# Mutating a minibinder against a bacterial GatB/YqeY domain-containing protein

The target was a GatB/YqeY domain-containing protein from bacteria.

Target sequence: MSLRDRLNDEMKDAMRAKDDLKLSAIRLVRSAVKNREIDQKLVLDDAGIHEVIASLVKQRRESIRMFGEAGRVDLVEKEERELAVLLDYLPRQLTKEEIVLLAEKAIAESGAQGGKDMGKVMKVLKPQVTGCADGRLVSEVVKELLG

Starting minibinder sequence: MDEEKKKKLRKLLKKARKEYRKYVRKGRAANKDFARAFMRLVARYSSISGLDPDELAPARLIFNGAESYGKNGFDSIKEYAEEFFEKVERFLEE

Backbone model:
């Protein structure tokens, strides 16, 4: 079953269950997919749809950080519930501990010795963490390990 | 009112209006620069004003739907953004 078919089926399920949160999230994904398909003049496969969802996840993480810094816990909680729906369509997200282990390996493999070598480490890490981790958290972990 | 907080809010408002003008002029359905600038304004304003979460839904559409808006969504974004800019401006004059 394609991810497009899964999204369609789960939208129908959300409508029947009157799950407004999930329905809203799926509608957003479907609209974003359609806009990208129109812009690129093609039909997205599962990988393309994953990229759309990953972009929306990144946006949710940014809003969570911004509202958290603003002290608006109520808005953070609302954004976190929507994030969880989107994450269900992506691969399992790495824990911080798993990111640390991968970063330590990448530092060793790249020969990185300090902060100037961040690019070398990220080049090794990027294939392993894309779609599975918050890029900001990955960068923060590498920065701490190199410092 | 804290003048340092007002100064930061004014800077964010100016940036958001600049990106808004580009967004409207170009008519693009997706505009990450406007969406980010607008959400930063919303977040800063919410820290000072006690923004009602229900007022956030249109702002979230702007931020989360930057790649998903069609023509009807574009018009709704414009109306909300202009009303929100006016709200922030009135707040700054207090």
């Amino acid at each position: 079953m394609s991810l497009r078919d899964r999204l369609n089926d789960e939208m129908k399920d959300a409508m029947r269950a009157k799950d407004d949160l999930k329905l809203s999230a799926i509608r957003l994904v479907r609209s974003a997919v359609k806009n990208r398909e129109i812009d690129q003049k093609l039909v997205l496969d599962d990988a393309g749809i994953h990229e759309v969802i990953a972009s929306l996840v990144k946006q949710r993480r940014e809003s969570i950080r911004m509202f958290g810094e603003a002290g608006r816990v109520d808005l953070v909680e609302k954004e976190e519930r929507e994030l969880a729906v989107l994450l269900d369509y992506l691969p399992r997200q790495l824990t911080k501990e798993e990111i640390v282990l991968l970063a330590e390996k990448a530092i060793a493999e790249s020969g990185a010795q300090g902060g100037k070598d961040m690019g070398k480490v990220m080049k090794v890490l990027k294939p392993q963490v894309t779609g599975c981790a918050d890029g900001r958290l990955v960068s923060e972990v590498v920065k701490e390990l190199l410092g | 009112m804290d003048e340092e907080k007002k100064k930061k809010l004014r800077k964010l408002l100016k940036k958001a209006r600049k990106e808004y003008r580009k967004y409207v002029r170009k008519g693009r359905a997706a505009n990450k620069d406007f969406a980010r600038a607008f959400m930063r304004l919303v977040a800063r304003y919410s820290s000072i004003s006690g923004l009602d979460p229900d007022e956030l839904a249109p702002a979230r559409l702007i931020f989360n739907g930057a790649e998903s808006y069609g023509k009807n969504g574009f018009d709704s974004i414009k109306e909300y953004a202009e009303e929100f800019f006016e709200k922030v401006e009135r707040f700054l004059e207090e």

Every structure and effect reported here rests on a computer model's assessment of the interface, not on measurement.

## The contact faces of helices 2 and 3

The first design made the mutations F63I/E67W in the binder's helix 3, and predicted binding was greatly improved. I63 rested against target Q59, as the phenylalanine had. Position 67 changed partners: the glutamate had formed a salt bridge with target R36, whereas the tryptophan lay against target K58, Q59 and E62 and hydrogen-bonded to both the side chain and backbone of target S55. An indole ring can cover the aliphatic parts of long polar side chains while donating a hydrogen bond, which plausibly suited this surface, although neither mutation was tested alone. Binder S47 also gained a hydrogen bond to the backbone of target A70. This design became the parent sequence.

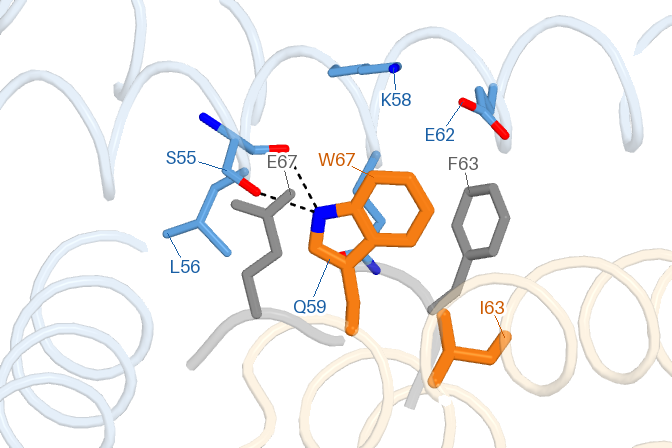
F63I/E67W near target S55, K58, Q59 and E62, with the old binder laid onto the new pose, old side chains in gray, new ones in orange and target residues in blue. Here and below, any dashes link polar atoms that lie close in one sampled model; the text follows the consensus of the predictions, so the two can differ.

S46F, in helix 2, was expected to hurt badly. The phenylalanine kept the serine's backbone hydrogen bond to target R72 and added packing against target F67. However, the binder shifted, and its R36 and M39 lost contact with target E62 and M66, respectively. The ring probably needed more room than the existing pose allowed, so the mutation was dropped.

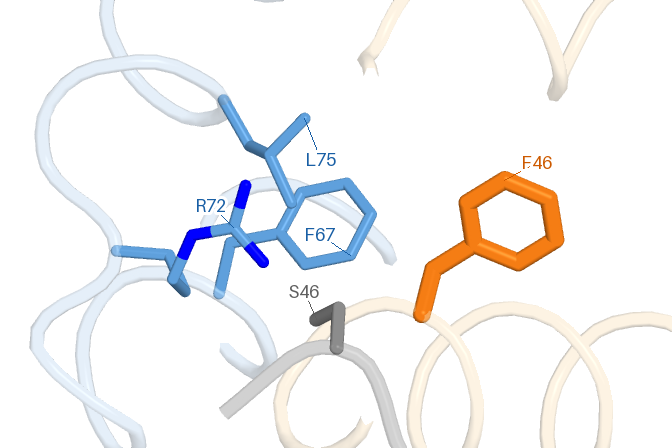
S46F beside target F67, R72 and L75.

With L51F/I63E, predicted binding was sharply reduced. In the loop between helices 2 and 3, F51 retained the backbone hydrogen bond to target R72 and reached target L75. E63 still lay against target Q59 and added a salt bridge with target R60. Yet the pose moved again, and binder R36 and M39 both came away from target E62. Either the added bulk or the new charge could have been responsible, and neither was kept.

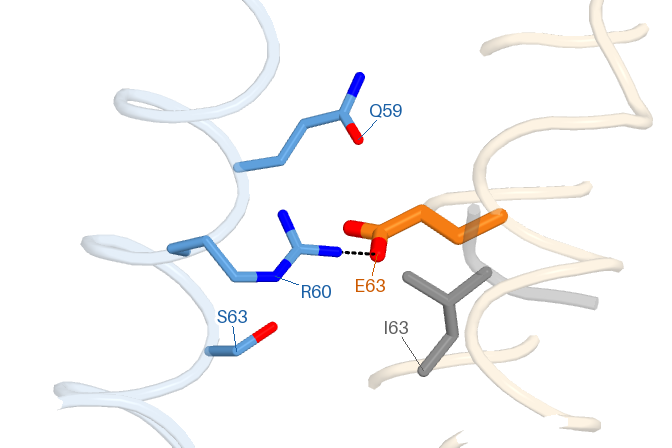
I63E among target Q59, R60 and S63.

The helix 2 mutation A43R greatly reduced predicted binding, to the point that the model could not place the binder reliably. The alanine had nestled against target M66 and F67. A long, charged side chain was presumably a poor fit for that close, hydrophobic contact, and the alanine stayed.

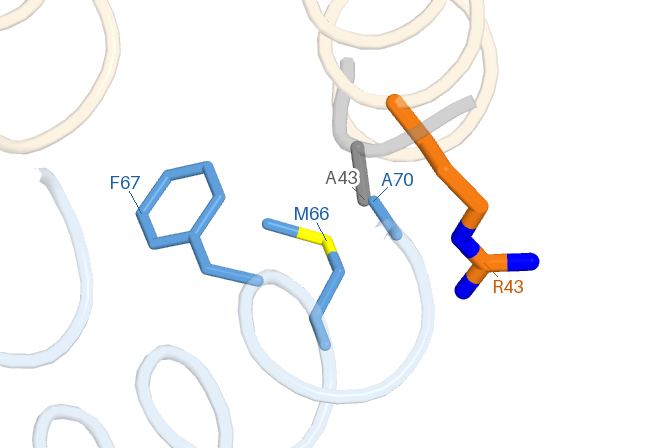
A43R with target M66, F67 and A70.

A35G/N64D was also expected to hurt considerably. Position 35, in helix 2, had no steady contact with the target before or after. In helix 3, N64 had touched target L28 and hydrogen-bonded to target Q59 and R60; D64 kept the L28 contact and exchanged those bonds for a salt bridge with R60. Binder R36 drew away from target K58 and E62. Glycine tends to destabilize helices and might have loosened helix 2, but this design alone could not separate the two mutations. The parent sequence was retained.

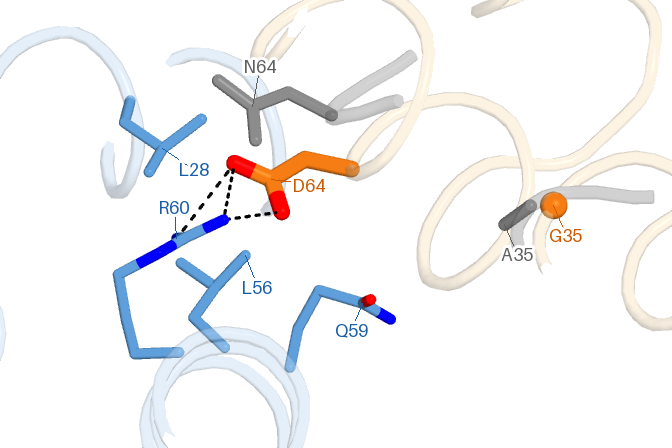
A35G/N64D, shown with target L28, L56, Q59 and R60.

## Helix 3 and the loop that follows it

Predicted binding was much reduced by W67Y/G70N. The tyrosine only grazed target N35, reproducing neither the tryptophan's hydrogen bonds to target S55 nor its packing on target K58, Q59 and E62. In the loop, G70 had brushed target N35 and D39, while N70 held no steady contact. An aromatic ring alone seemed insufficient at position 67, though replacing a flexible loop glycine may have added to the cost. The pair was discarded.

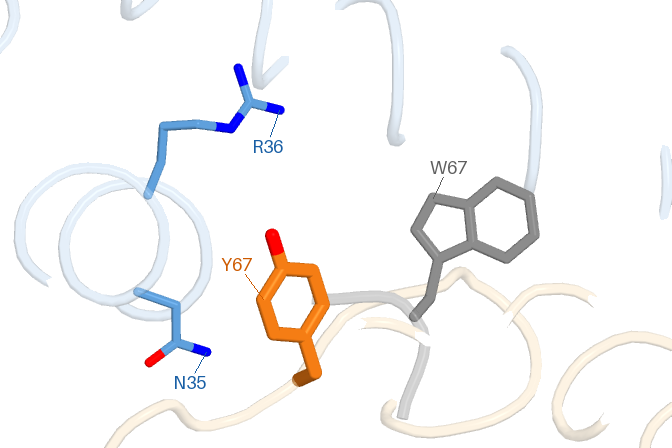
W67Y near target N35 and R36, with the old binder laid onto the new pose.

For I63M/W67G, the expected harm was again large. M63 made only glancing contact with target Q59 and F67, and G67 with target S31 and N35. All of the tryptophan's contacts disappeared and the binder shifted. This fitted the idea of W67 as an anchor, although the methionine's share was unknown, and the parent sequence kept I63 and W67.

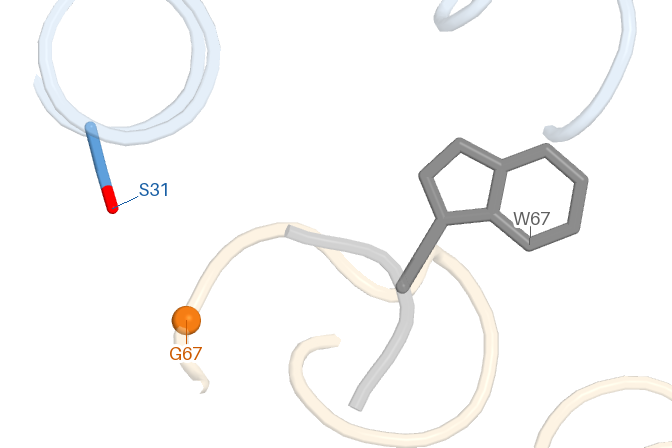
W67G near target S31, with the old binder laid onto the new pose.

R60Q, in the binder's helix 3, left predicted binding essentially unchanged. The arginine had formed salt bridges with target E79 and E82, but it also sat close to the positive charges of target R60 and K78. Glutamine made a hydrogen bond to E79 instead. Giving up attraction and repulsion together may have roughly balanced out, and the mutation was not adopted.

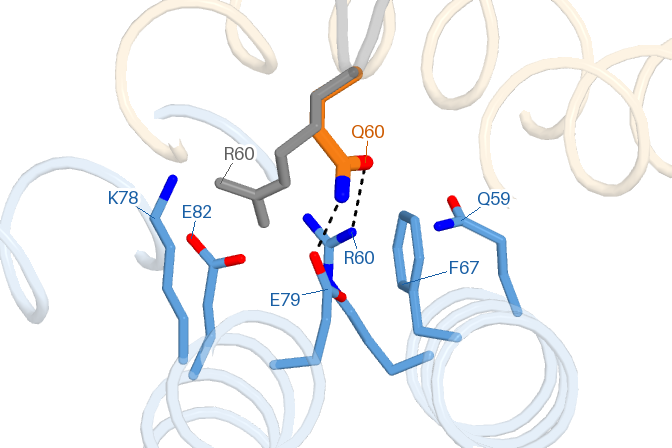
R60Q amid target Q59, R60, K78, E79 and E82.

## Helix 2 and the target surface from E62 to R72

S47V reduced predicted binding, though less severely than the earlier setbacks. The serine had both touched target A70 and hydrogen-bonded to its backbone. Valine packed against target A70 and R72 but had no hydroxyl to make that bond, and binder A43 lost contact with target M66. A small polar side chain appeared to suit this end of the target helix better than a branched hydrophobic one, so S47 remained.

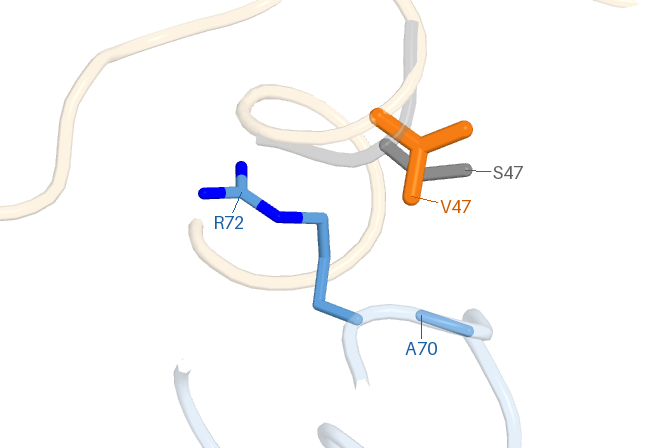
S47V next to target A70 and R72.

A large reduction in predicted binding followed M39Q. The methionine had stretched across target E62, S63 and M66. Glutamine kept the M66 contact and hydrogen-bonded to S63, but no longer packed against E62 or S63. The two side chains are similar in length, so the likely difference was polarity: an amide is costly to strip of water, and a hydrogen bond may not have repaid the lost hydrophobic packing. Methionine was kept.

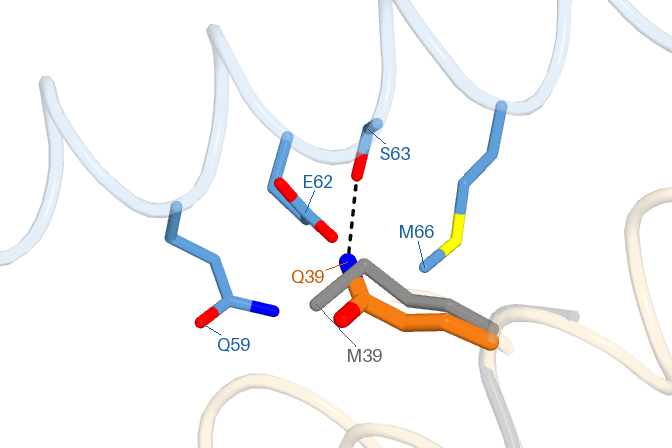
M39Q facing target Q59, E62, S63 and M66.

## Charged positions and the loop between helices 2 and 3

Made on its own, N64D improved predicted binding. As before, the aspartate stayed against target L28 and replaced the asparagine's hydrogen bonds with a salt bridge to target R60. Binder R60 also rearranged, leaving target K78 and E82 to hydrogen-bond with target Q59 and S63 and pack against target E79. The negative charge plausibly helped to offset the two nearby arginines, one from each protein. The result also pointed to A35G, alone or in combination, as the source of the earlier pair's loss. N64D joined the parent sequence.

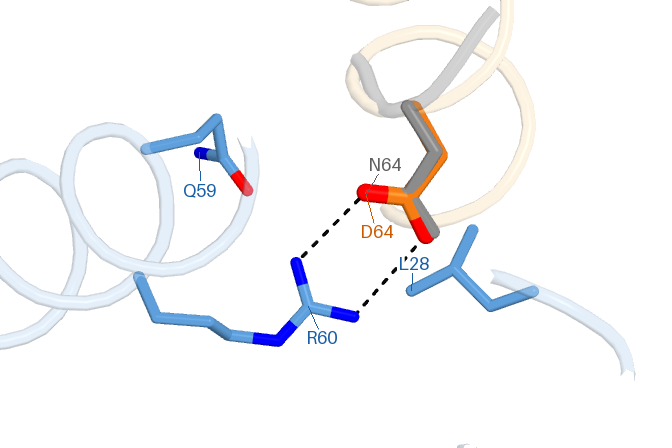
N64D with target L28, Q59 and R60.

Predicted binding was about the same after R36T in the binder's helix 2. The arginine had packed against target E62 and formed a salt bridge with it, while lying near the like charge of target K58. Threonine only skimmed target E62 and M66. The salt bridge therefore seemed to bring little net benefit, and its loss in earlier designs was probably a symptom more than a cause. The parent sequence stood.

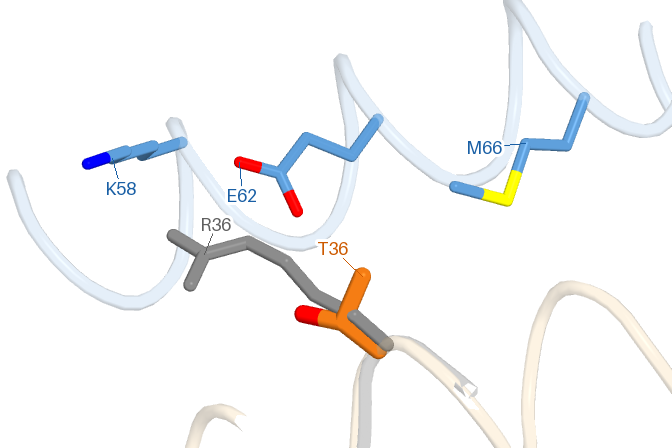
R36T near target K58, E62 and M66.

L51A/P53Q made no appreciable difference to predicted binding. A51 preserved the hydrogen bond to target R72, as a contact made through the backbone need not depend on the side chain. At the start of helix 3, Q53 kept the proline's packing on target L75 and extended to target K78, while binder S46 gained packing against target R72. This region appeared tolerant, unless the two effects cancelled, and neither mutation was carried forward.

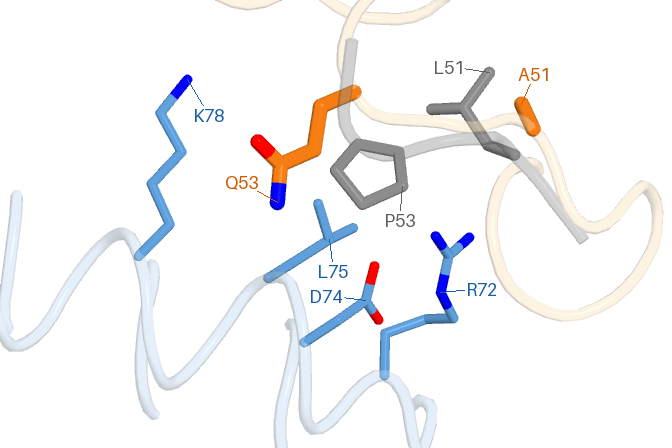
L51A/P53Q alongside target R72, D74, L75 and K78.

The combination R36I/N72D likewise left predicted binding unchanged. Isoleucine gave up the arginine's interactions with target K58 and E62 and made only slight contact with target M66. In helix 4, binder N72 had lacked a steady partner, and D72 just reached target K34. This supported the view that binder R36 was dispensable, but gave no reason to alter the parent sequence.

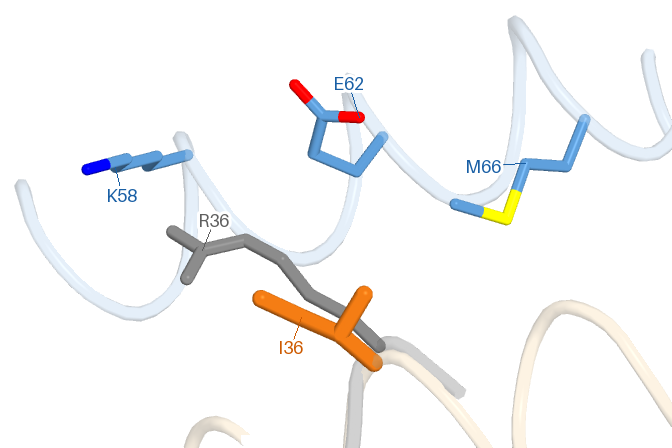
R36I near target K58, E62 and M66.

## The two ends of the interface

R28K/W67R was expected to hurt substantially. In helix 2, K28 maintained the arginine's salt bridge with target D39 but not its packing there. R67 formed a salt bridge with target E62 and both touched and hydrogen-bonded to target Q59, yet it lost the tryptophan's hold on target S55 and K58. Removing the indole was the likelier cause, since every design that replaced it fared poorly, though always with a second mutation present. Both changes were rejected.

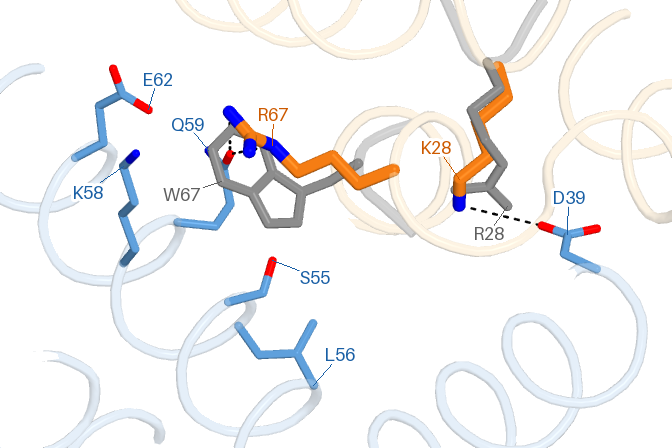
R28K/W67R with target D39, S55, K58, Q59 and E62.

Under S47W/L51Q, predicted binding was heavily reduced, and no trustworthy arrangement of the complex emerged. In the parent sequence, S47 had hydrogen-bonded to the backbone of target A70, and the backbone of L51 to target R72. With no new contacts to inspect, the cause was uncertain. Crowding by tryptophan seemed plausible, given that even valine had been unfavorable at position 47. The design was set aside.

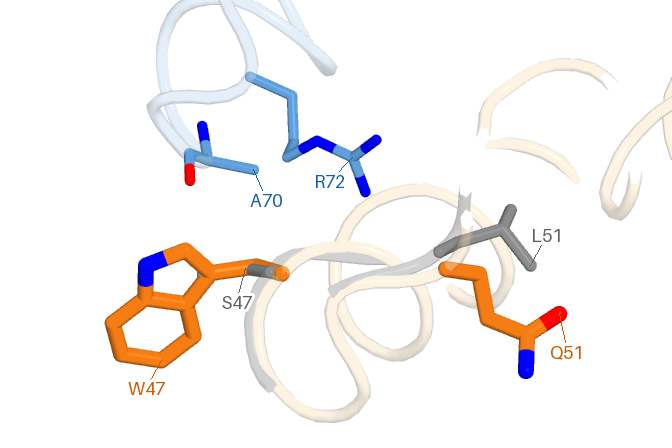
S47W/L51Q beside target A70 and R72.

D52P, in the loop leading into helix 3, was expected to help. The aspartate had made no steady contact, and the proline only brushed target R72, while binder S46 gained packing against that arginine. These contacts explained little, especially as the S46 contact had also appeared with L51A/P53Q without a gain. Proline restricts the backbone and may have held the loop in a shape suited to the target. The mutation was kept.

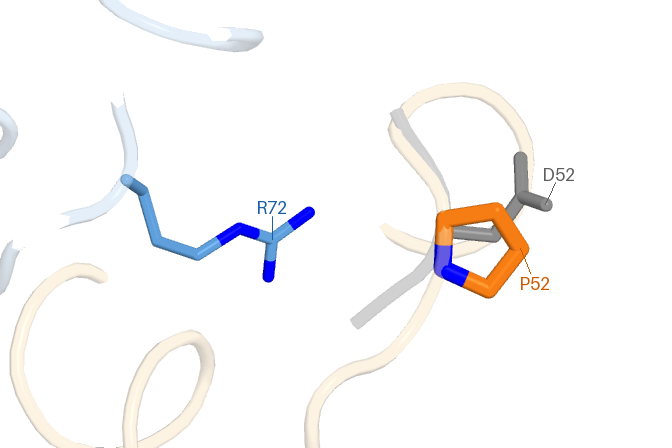
D52P next to target R72.

## The resulting design and what the target favored

The best design carried D52P/F63I/N64D/E67W. Its predicted binding was greatly improved over the start, and its interface was modelled with confidence.

Best sequence: MDEEKKKKLRKLLKKARKEYRKYVRKGRAANKDFARAFMRLVARYSSISGLPPDELAPARLIIDGAWSYGKNGFDSIKEYAEEFFEKVERFLEE

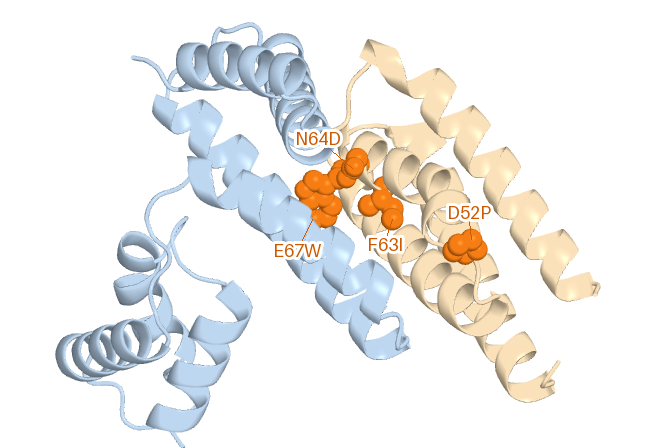
The whole final complex, with the target in pale blue, the binder in pale orange and the side chains that differ from the start as orange spheres.

The predictions favored a binder that gripped the target helix running from S55 to A70 with its own helices 2 and 3. On helix 3, they favored tryptophan at position 67, covering target K58 and Q59 and hydrogen-bonding to target S55, with isoleucine at 63 beside it and aspartate at 64 facing target R60. On helix 2, they favored hydrophobic methionine at 39 and small alanine at 43 against the patch around target M66 and F67. Serines suited binder positions 46 and 47, near target R72 and A70, and proline suited loop position 52.

Binder positions 36, 51 and 53 appeared more forgiving, as did 60 when tested before N64D. The predictions argued against bulk at 43, 46 or 47, a polar amide at 39, replacing W67 and, less directly, glycine at 35 within helix 2. New salt bridges and hydrogen bonds did not compensate in designs that lost the close fit of these two helices against the target.